# Fitting an antibody to the charged face of a four helix bundle

The target, a four helix bundle protein, offers a site where lysines and arginines lie among methionines, leucines and isoleucines, on helices and the loops beside them. A binder must cover the nonpolar surface while compensating any charged group that it shields from water.

Target sequence: MEKIMKIKSYKDLNIWKRSIVVVKDIYKITKNFPKEEIYGLTSQLRKSAVSIPSNIAEGFARFYNKEYRKFLFISLGSCAELSTQIIIALRLGYLESKEADRLLNKIDEISKMTMSLIKRLNILSND

The starting binder, an antibody Fv: VH: EVQLVESGGGLIQPGGSLRLSCAASGLTFSSNDMSWVRQAPGKGLEWVSVIDDDGSTYYADSVKGRFTISRDNSKNTLYLQMNSLRAEDTAVYYCARGYLIFVSWGQGTLVTVSS VL: DIQMTQSPSSLSASVGDRVTITCQASQDINGFVNWYQQKPGKAPKLLIYDADNLKTGVPSRFSGSGSGTDFTFTISSLQPEDIATYYCQQGEPLPATFGQGTRLEIK

In silico complex, binder last:
Amino acid sequence: MEKIMKIKSYKDLNIWKRSIVVVKDIYKITKNFPKEEIYGLTSQLRKSAVSIPSNIAEGFARFYNKEYRKFLFISLGSCAELSTQIIIALRLGYLESKEADRLLNKIDEISKMTMSLIKRLNILSND
Amino acid sequence: EVQLVESGGGLIQPGGSLRLSCAASGLTFSSNDMSWVRQAPGKGLEWVSVIDDDGSTYYADSVKGRFTISRDNSKNTLYLQMNSLRAEDTAVYYCARGYLIFVSWGQGTLVTVSS
Amino acid sequence: DIQMTQSPSSLSASVGDRVTITCQASQDINGFVNWYQQKPGKAPKLLIYDADNLKTGVPSRFSGSGSGTDFTFTISSLQPEDIATYYCQQGEPLPATFGQGTRLEIK
Repeated sequence: MEKIMKIKSYKDLNIWKRSIVVVKDIYKITKNFPKEEIYGLTSQLRKSAVSIPSNIAEGFARFYNKEYRKFLFISLGSCAELSTQIIIALRLGYLESKEADRLLNKIDEISKMTMSLIKRLNILSND
Repeated sequence: EVQLVESGGGLIQPGGSLRLSCAASGLTFSSNDMSWVRQAPGKGLEWVSVIDDDGSTYYADSVKGRFTISRDNSKNTLYLQMNSLRAEDTAVYYCARGYLIFVSWGQGTLVTVSS
Repeated sequence: DIQMTQSPSSLSASVGDRVTITCQASQDINGFVNWYQQKPGKAPKLLIYDADNLKTGVPSRFSGSGSGTDFTFTISSLQPEDIATYYCQQGEPLPATFGQGTRLEIK
């Protein structure tokens, strides 16, 4: 099935733009994590955060909507993973609850918008 | 041609219950997300609920905890169980095909909640 | 929740006129706005999806444009059968939200 959306680049998608901001936020907050976490939680948070916009971009580059939706679901999985890792960081005392809540809300918004795009691609393919 | 036919509307007292049905034809029902959208007399459109193709459900805040959307794919039928009805639930209830783009609509069924 | 503000609330125009209705979203929704026509006593009908895509079978006099927060719906040459209320609706996140509607009458 062909992609039928009028957006010319993945860089125009709100989910991509917002996920880039989340990546920036994650790199900023993890600078202050304990150094023993460099190859632990710091690395995991950064990897999960980068995965979100990376899979959005890869899905967009695919010709078929089925492949596009597959990568969008991978991005949703990374949102859930990142949210869990933020909660862990909060519970370990690496984050204040205000910062954690702000990040969790941004990720939740990205998740809802990504699901909406998946559903949009599905309904338009059936037409 | 997709056709959606709602039924089950009527007059009910506050606190009562009704179940709406929507019979669908002309589509692969099991692969489509289905929604309820309502319109109070003389007012605009308000989304009520959606059930997706895997059975996940979502509700407007105004109906959460009182309404339950469901589907029976073997009968090509969408349902809305409405409990604890209030006067502000008075509306024409439309069955629609879609999650956030409503591509096909039924003709609606009127629910009136009044003493 | 994203609010959709339509303008005008009502208008009258003559057959053959160009008619324009606008819709503004409370935040950027890309181009994920849909337009519906509802004739008196009838169910709504999707005319345009994702700002500027005409649904199959909808006459070419109907068109849409816009992105971000500002969207426009146009009837290039008004016909008598276009008497209806027109709604915009954002389709990026749940909950789906509709503009308040624009009632169009023929003079």

Numbering is sequential along each chain and follows no antibody scheme. Binder residues are marked heavy or light, and all others belong to the target. At the start, heavy Asp33, Asp52 and Asp53 form salt bridges with Lys119, CDR-H3 covers Ile123 and Leu124, and the light chain reaches Asn14, Met113 and Arg120.

Each trial alters the best design so far, called the parent. Every structure and effect on binding here is computed by a predictive model, not measured.

Trial 1. With heavy S31P/D33G and light P93D, computed binding goes down sharply. No reliable complex emerges, so the new contacts are unknown. In the parent, heavy Ser31 and light Pro93 only graze the target, whereas heavy Asp33 pairs with Lys119. Losing that salt bridge is a plausible cause, but the three changes cannot be separated.

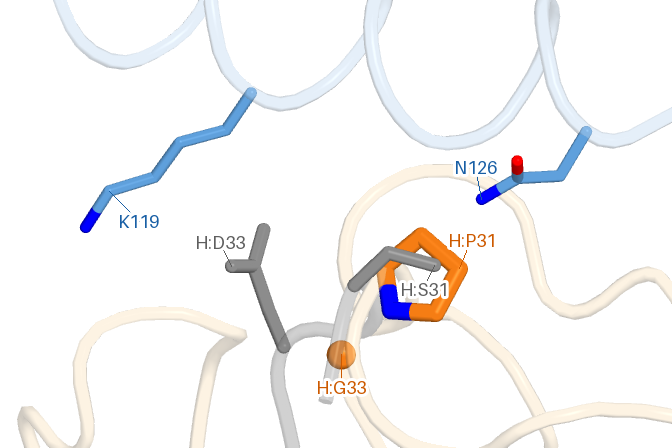
Heavy S31P/D33G near Lys119 and Asn126, with old side chains gray, new ones orange and target residues blue. These views use one predicted model apiece and draw its polar contacts as dashes; only those that persist from model to model count as bonds in the text.

Trial 2. Light F32S is predicted to bind far worse, and the antibody can no longer be placed with confidence. The parent's ring, in CDR-L1, rests against Met5, Ile7 and Arg120. Serine is probably too small and polar to cover that surface.

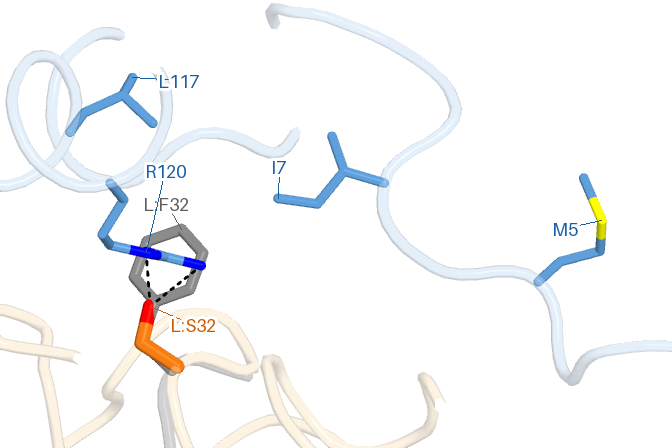
Light F32S among Met5, Ile7, Leu117 and Arg120.

Trial 3. Light G91D, in CDR-L3, is computed to be favorable and is carried forward. Glycine offers Arg120 only a backbone hydrogen bond. Aspartate keeps that bond and adds a salt bridge to the positive guanidinium group, the likely source of the gain.

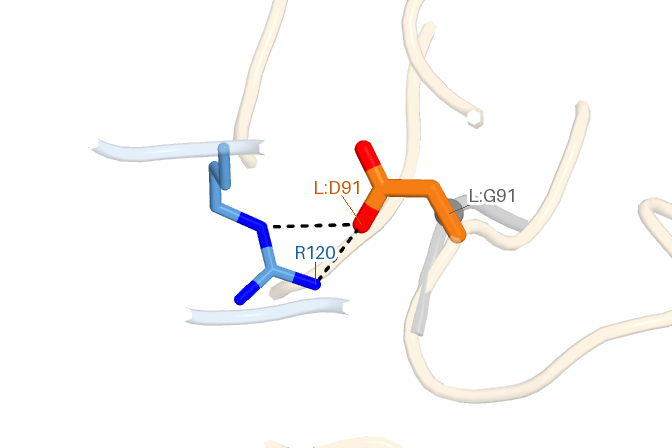
Light G91D beside Arg120.

Trial 4. Heavy G98P/V103R with light D28E is computed to be strongly unfavorable, leaving no dependable complex. In the parent, heavy Val103 lies against Ile123, heavy Gly98 brushes it, and the light Asp28 backbone bonds to Asn14. Proline may distort CDR-H3 and arginine may bring charge to a nonpolar contact, but no change is isolated.

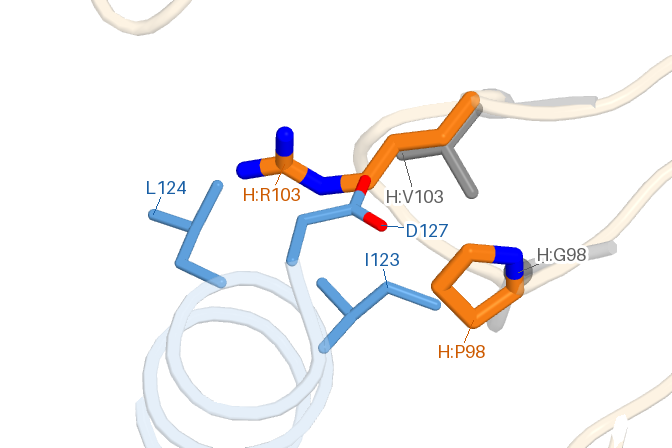
Heavy G98P/V103R overlaid on the parent's structure, near Ile123, Leu124 and Asp127.

Trial 5. Light D28L/F32G/K55R sends computed binding far down, and the antibody's position becomes uncertain. Light Lys55 has no lasting target contact in the parent, while light Phe32 meets Ile7 and Arg120. Removing the ring recalls trial 2, although the other changes may contribute.

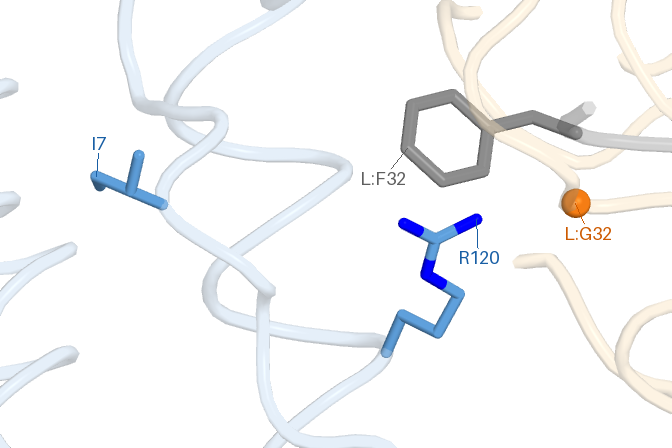
Light F32G near Ile7 and Arg120.

Trial 6. Light D28S alone is predicted to bind much worse, again without a trustworthy complex. The parent's aspartate bonds to Asn14 through its backbone, which serine could also do, so the contacts do not explain the loss. Its charge or its influence on loop shape may matter.

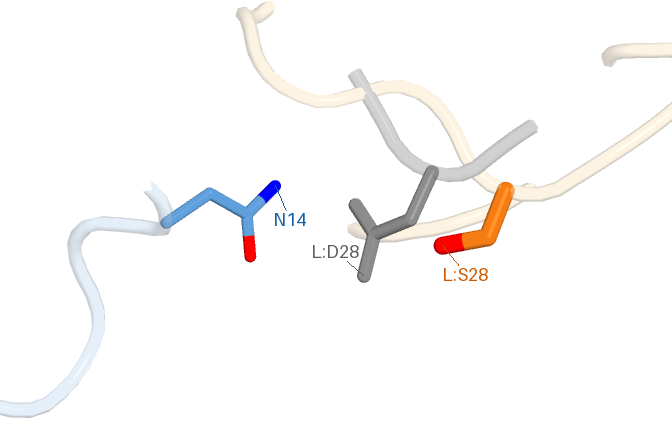
Light D28S beside Asn14.

Trial 7. With light P93I, computed binding goes up, and the variant becomes the parent. Proline only skims Lys112, Met113 and Ser116, whereas isoleucine settles against Glu109, Lys112 and Met113. Even charged residues have hydrocarbon stems, and this added packing appears to outweigh the packing lost between light Glu92 and Asn14.

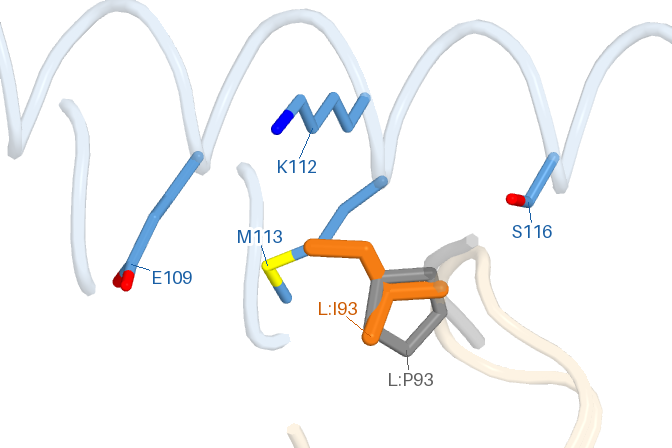
Light P93I with Glu109, Lys112, Met113 and Ser116.

Trial 8. Light Y49W, in the framework, leaves computed binding about the same and is not kept. Either ring lies against Leu124. The larger one finds no new partner, and heavy Ile101 loses contact with Arg120 and Leu124, so extra bulk seems to offer no net benefit.

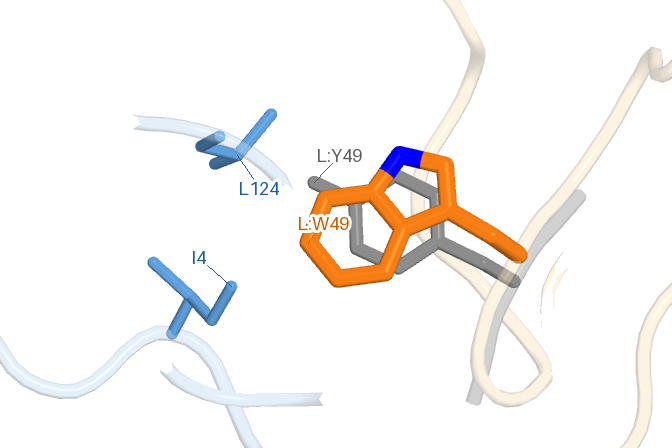
Light Y49W near Ile4 and Leu124.

Trial 9. Heavy S31D with light I93L is computed to be roughly neutral, and the parent stands. Heavy position 31 remains at the fringe, near Asn122. Light Leu93 gives up Glu109 but still covers Lys112 and Met113, suggesting that either aliphatic side chain can serve.

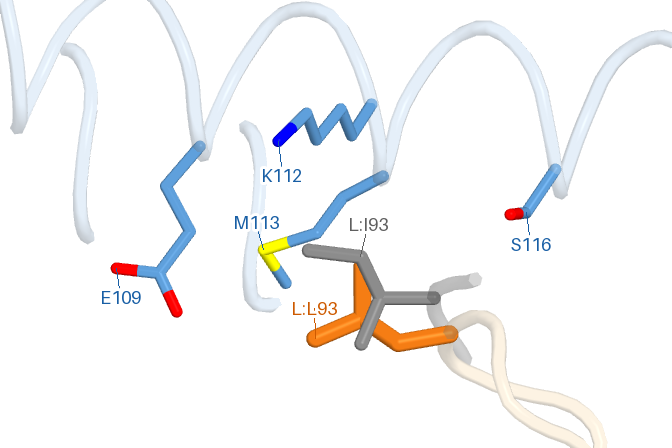
Light I93L with Glu109, Lys112, Met113 and Ser116.

Trial 10. Heavy I101L with light E92Q is predicted to bind better, and both changes are kept. Heavy position 101 retains Leu124 and trades Arg120 for Ile123, a natural partner for leucine. Light Gln92 preserves the glutamate's contacts with Asn14, Met113 and Ser116 without its charge. Nearby, light Asn30 gains packing against Ile7, as does light Asp91 against Arg120. Either change could be responsible.

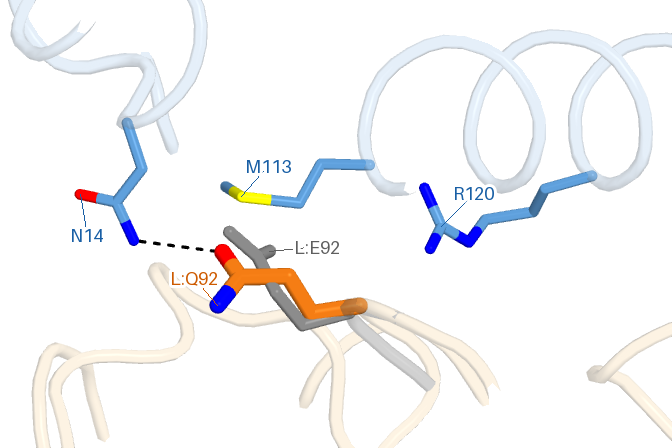
Light E92Q with Asn14, Met113 and Arg120.

Trial 11. After light G31N/Y49Q, computed binding goes down. Light position 31 stays marginal, but glutamine hardly reaches Leu124, which the tyrosine covered. Heavy Leu101 also loses Leu124, light Asn30 loses Leu13, and light Phe32 loses Leu117. The missing ring is the likelier cause, though it is not tested alone.

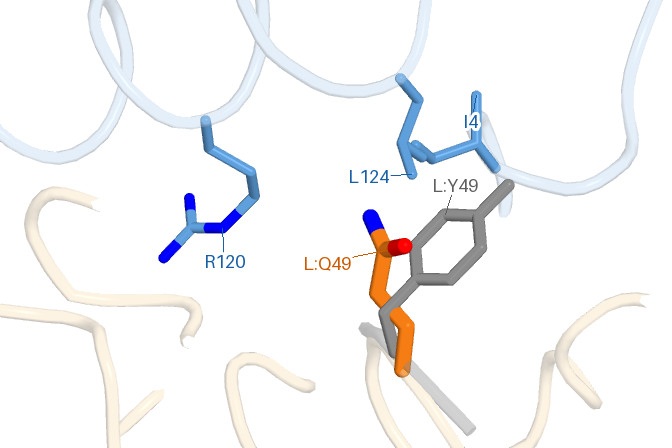
Light Y49Q near Ile4, Arg120 and Leu124.

Trial 12. Light D91G, a return to the starting residue, is computed to be unfavorable. The salt bridge, backbone hydrogen bond and packing with Arg120 all disappear. Light Phe32 also loses Leu117 and light Gln92 its bond to Asn14, suggesting that the aspartate steadies its neighbors.

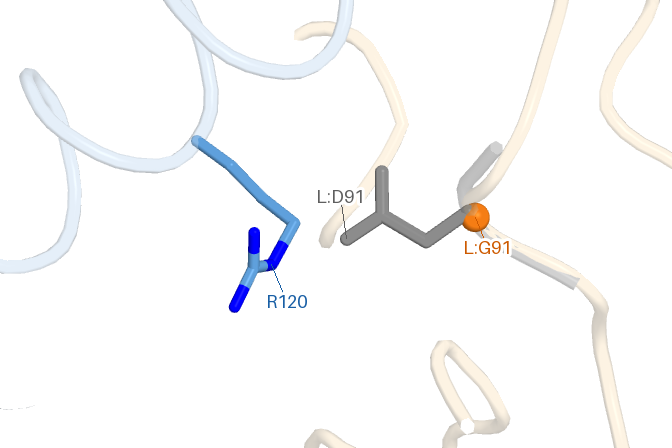
Light D91G beside Arg120.

Trial 13. Heavy F29V/L100V with light D50G is predicted to bind better, and all three changes enter the parent. Heavy position 29 makes no steady target contact, and heavy Val100 meets Ser116 as leucine did. Light position 50, in CDR-L2, gives up a salt bridge to Arg120, while light Asn53 gains a bond to the Ile4 backbone and heavy Tyr99 reaches Met115. With light Asp91 present, a second acid at Arg120 may be dispensable, but no single change can be credited.

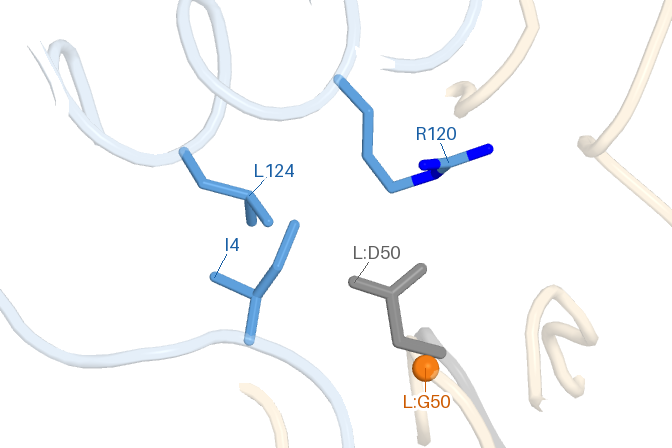
Light D50G near Ile4, Arg120 and Leu124.

Trial 14. Light G50S leaves computed binding essentially level, so glycine stays. Serine forms a hydrogen bond to the backbone of Ile4, a residue that glycine only grazes. The bond may merely repay the cost of taking both partners out of water.

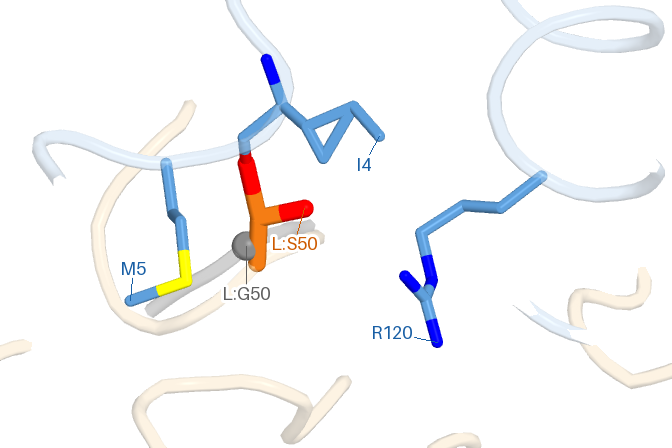
Light G50S with Ile4, Met5 and Arg120.

Trial 15. Light I29V is predicted to bind about as well as the parent and is not adopted. Both side chains make only glancing contact with Asn14. The bond from light Asn53 to Ile4 is lost, which suggests that it contributes little by itself.

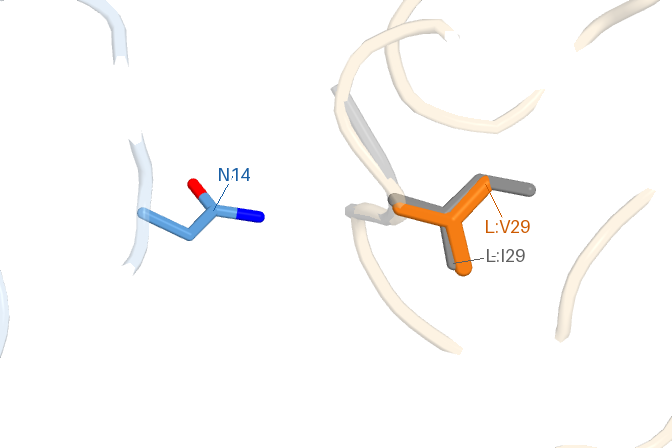
Light I29V beside Asn14.

Trial 16. With light F32V, computed binding goes down. Phenylalanine spans Met5, Leu117 and Arg120, but valine reaches only Arg120. Hydrogen bonds from light Asp28 to Asn14 and from light Asn53 to Ile4 also vanish. Nonpolar character without the ring's reach appears insufficient.

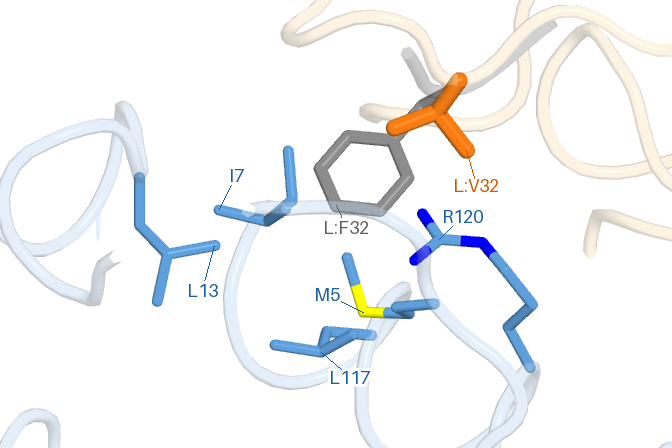
Light F32V among Met5, Ile7, Leu13, Leu117 and Arg120.

Trial 17. Light D91Y is computed to be highly unfavorable. Tyrosine still lies against Arg120 and hydrogen bonds to it, but cannot form a salt bridge. CDR-L1 also sheds contacts with Asn14, Leu13 and Met5. Together with trial 12, this points to a preference for a compact, negatively charged side chain.

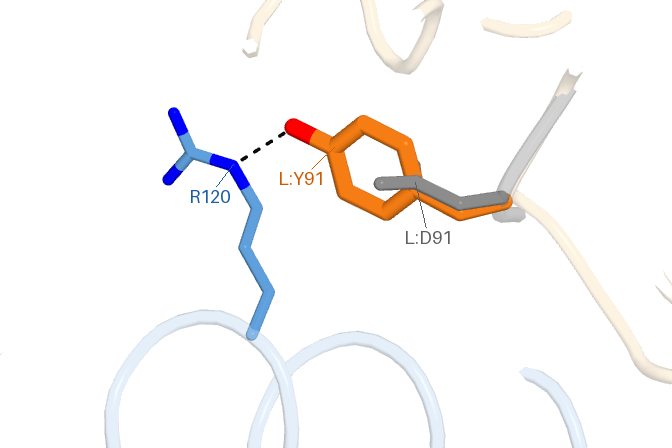
Light D91Y beside Arg120.

The best design comes from trial 13 and is predicted to bind far better than the start. It carries heavy F29V/L100V/I101L and light D50G/G91D/E92Q/P93I, and its interface is modelled with confidence.

Final sequence: VH: EVQLVESGGGLIQPGGSLRLSCAASGLTVSSNDMSWVRQAPGKGLEWVSVIDDDGSTYYADSVKGRFTISRDNSKNTLYLQMNSLRAEDTAVYYCARGYVLFVSWGQGTLVTVSS VL: DIQMTQSPSSLSASVGDRVTITCQASQDINGFVNWYQQKPGKAPKLLIYGADNLKTGVPSRFSGSGSGTDFTFTISSLQPEDIATYYCQQDQILPATFGQGTRLEIK

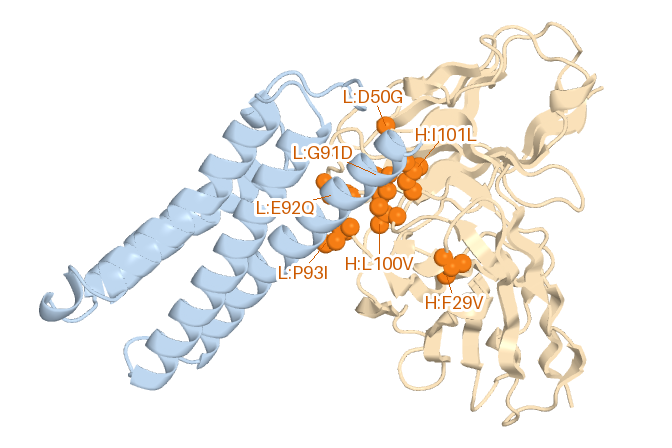
The whole final complex, with the target pale blue, the binder pale orange and side chains that differ from the start as orange spheres.

The predictions favor a binder that meets this target's central positive charges with short acids: heavy Asp33, Asp52 and Asp53 around Lys119, and light Asp91 at Arg120. Of these, only light Asp91 is tested alone. They also favor nonpolar cover nearby, with aromatic rings at light 32 for Met5, Leu117 and Arg120 and at light 49 for Leu124. Branched aliphatic side chains suit light 93, against Lys112 and Met113, and heavy 101 and 103, by the Ile123 and Leu124 patch. Asn14 takes hydrogen bonds from light Asp28, Asn30 and Gln92.

The predictions argue against shrinking light Phe32 or replacing light Asp28 or Asp91. Less certainly, because these changes come in groups, they disfavor removing heavy Asp33, losing the ring at light 49, or placing proline at heavy 98 and arginine at heavy 103. A larger ring at light 49 or an extra hydrogen bond at light 50 brings no clear computed gain.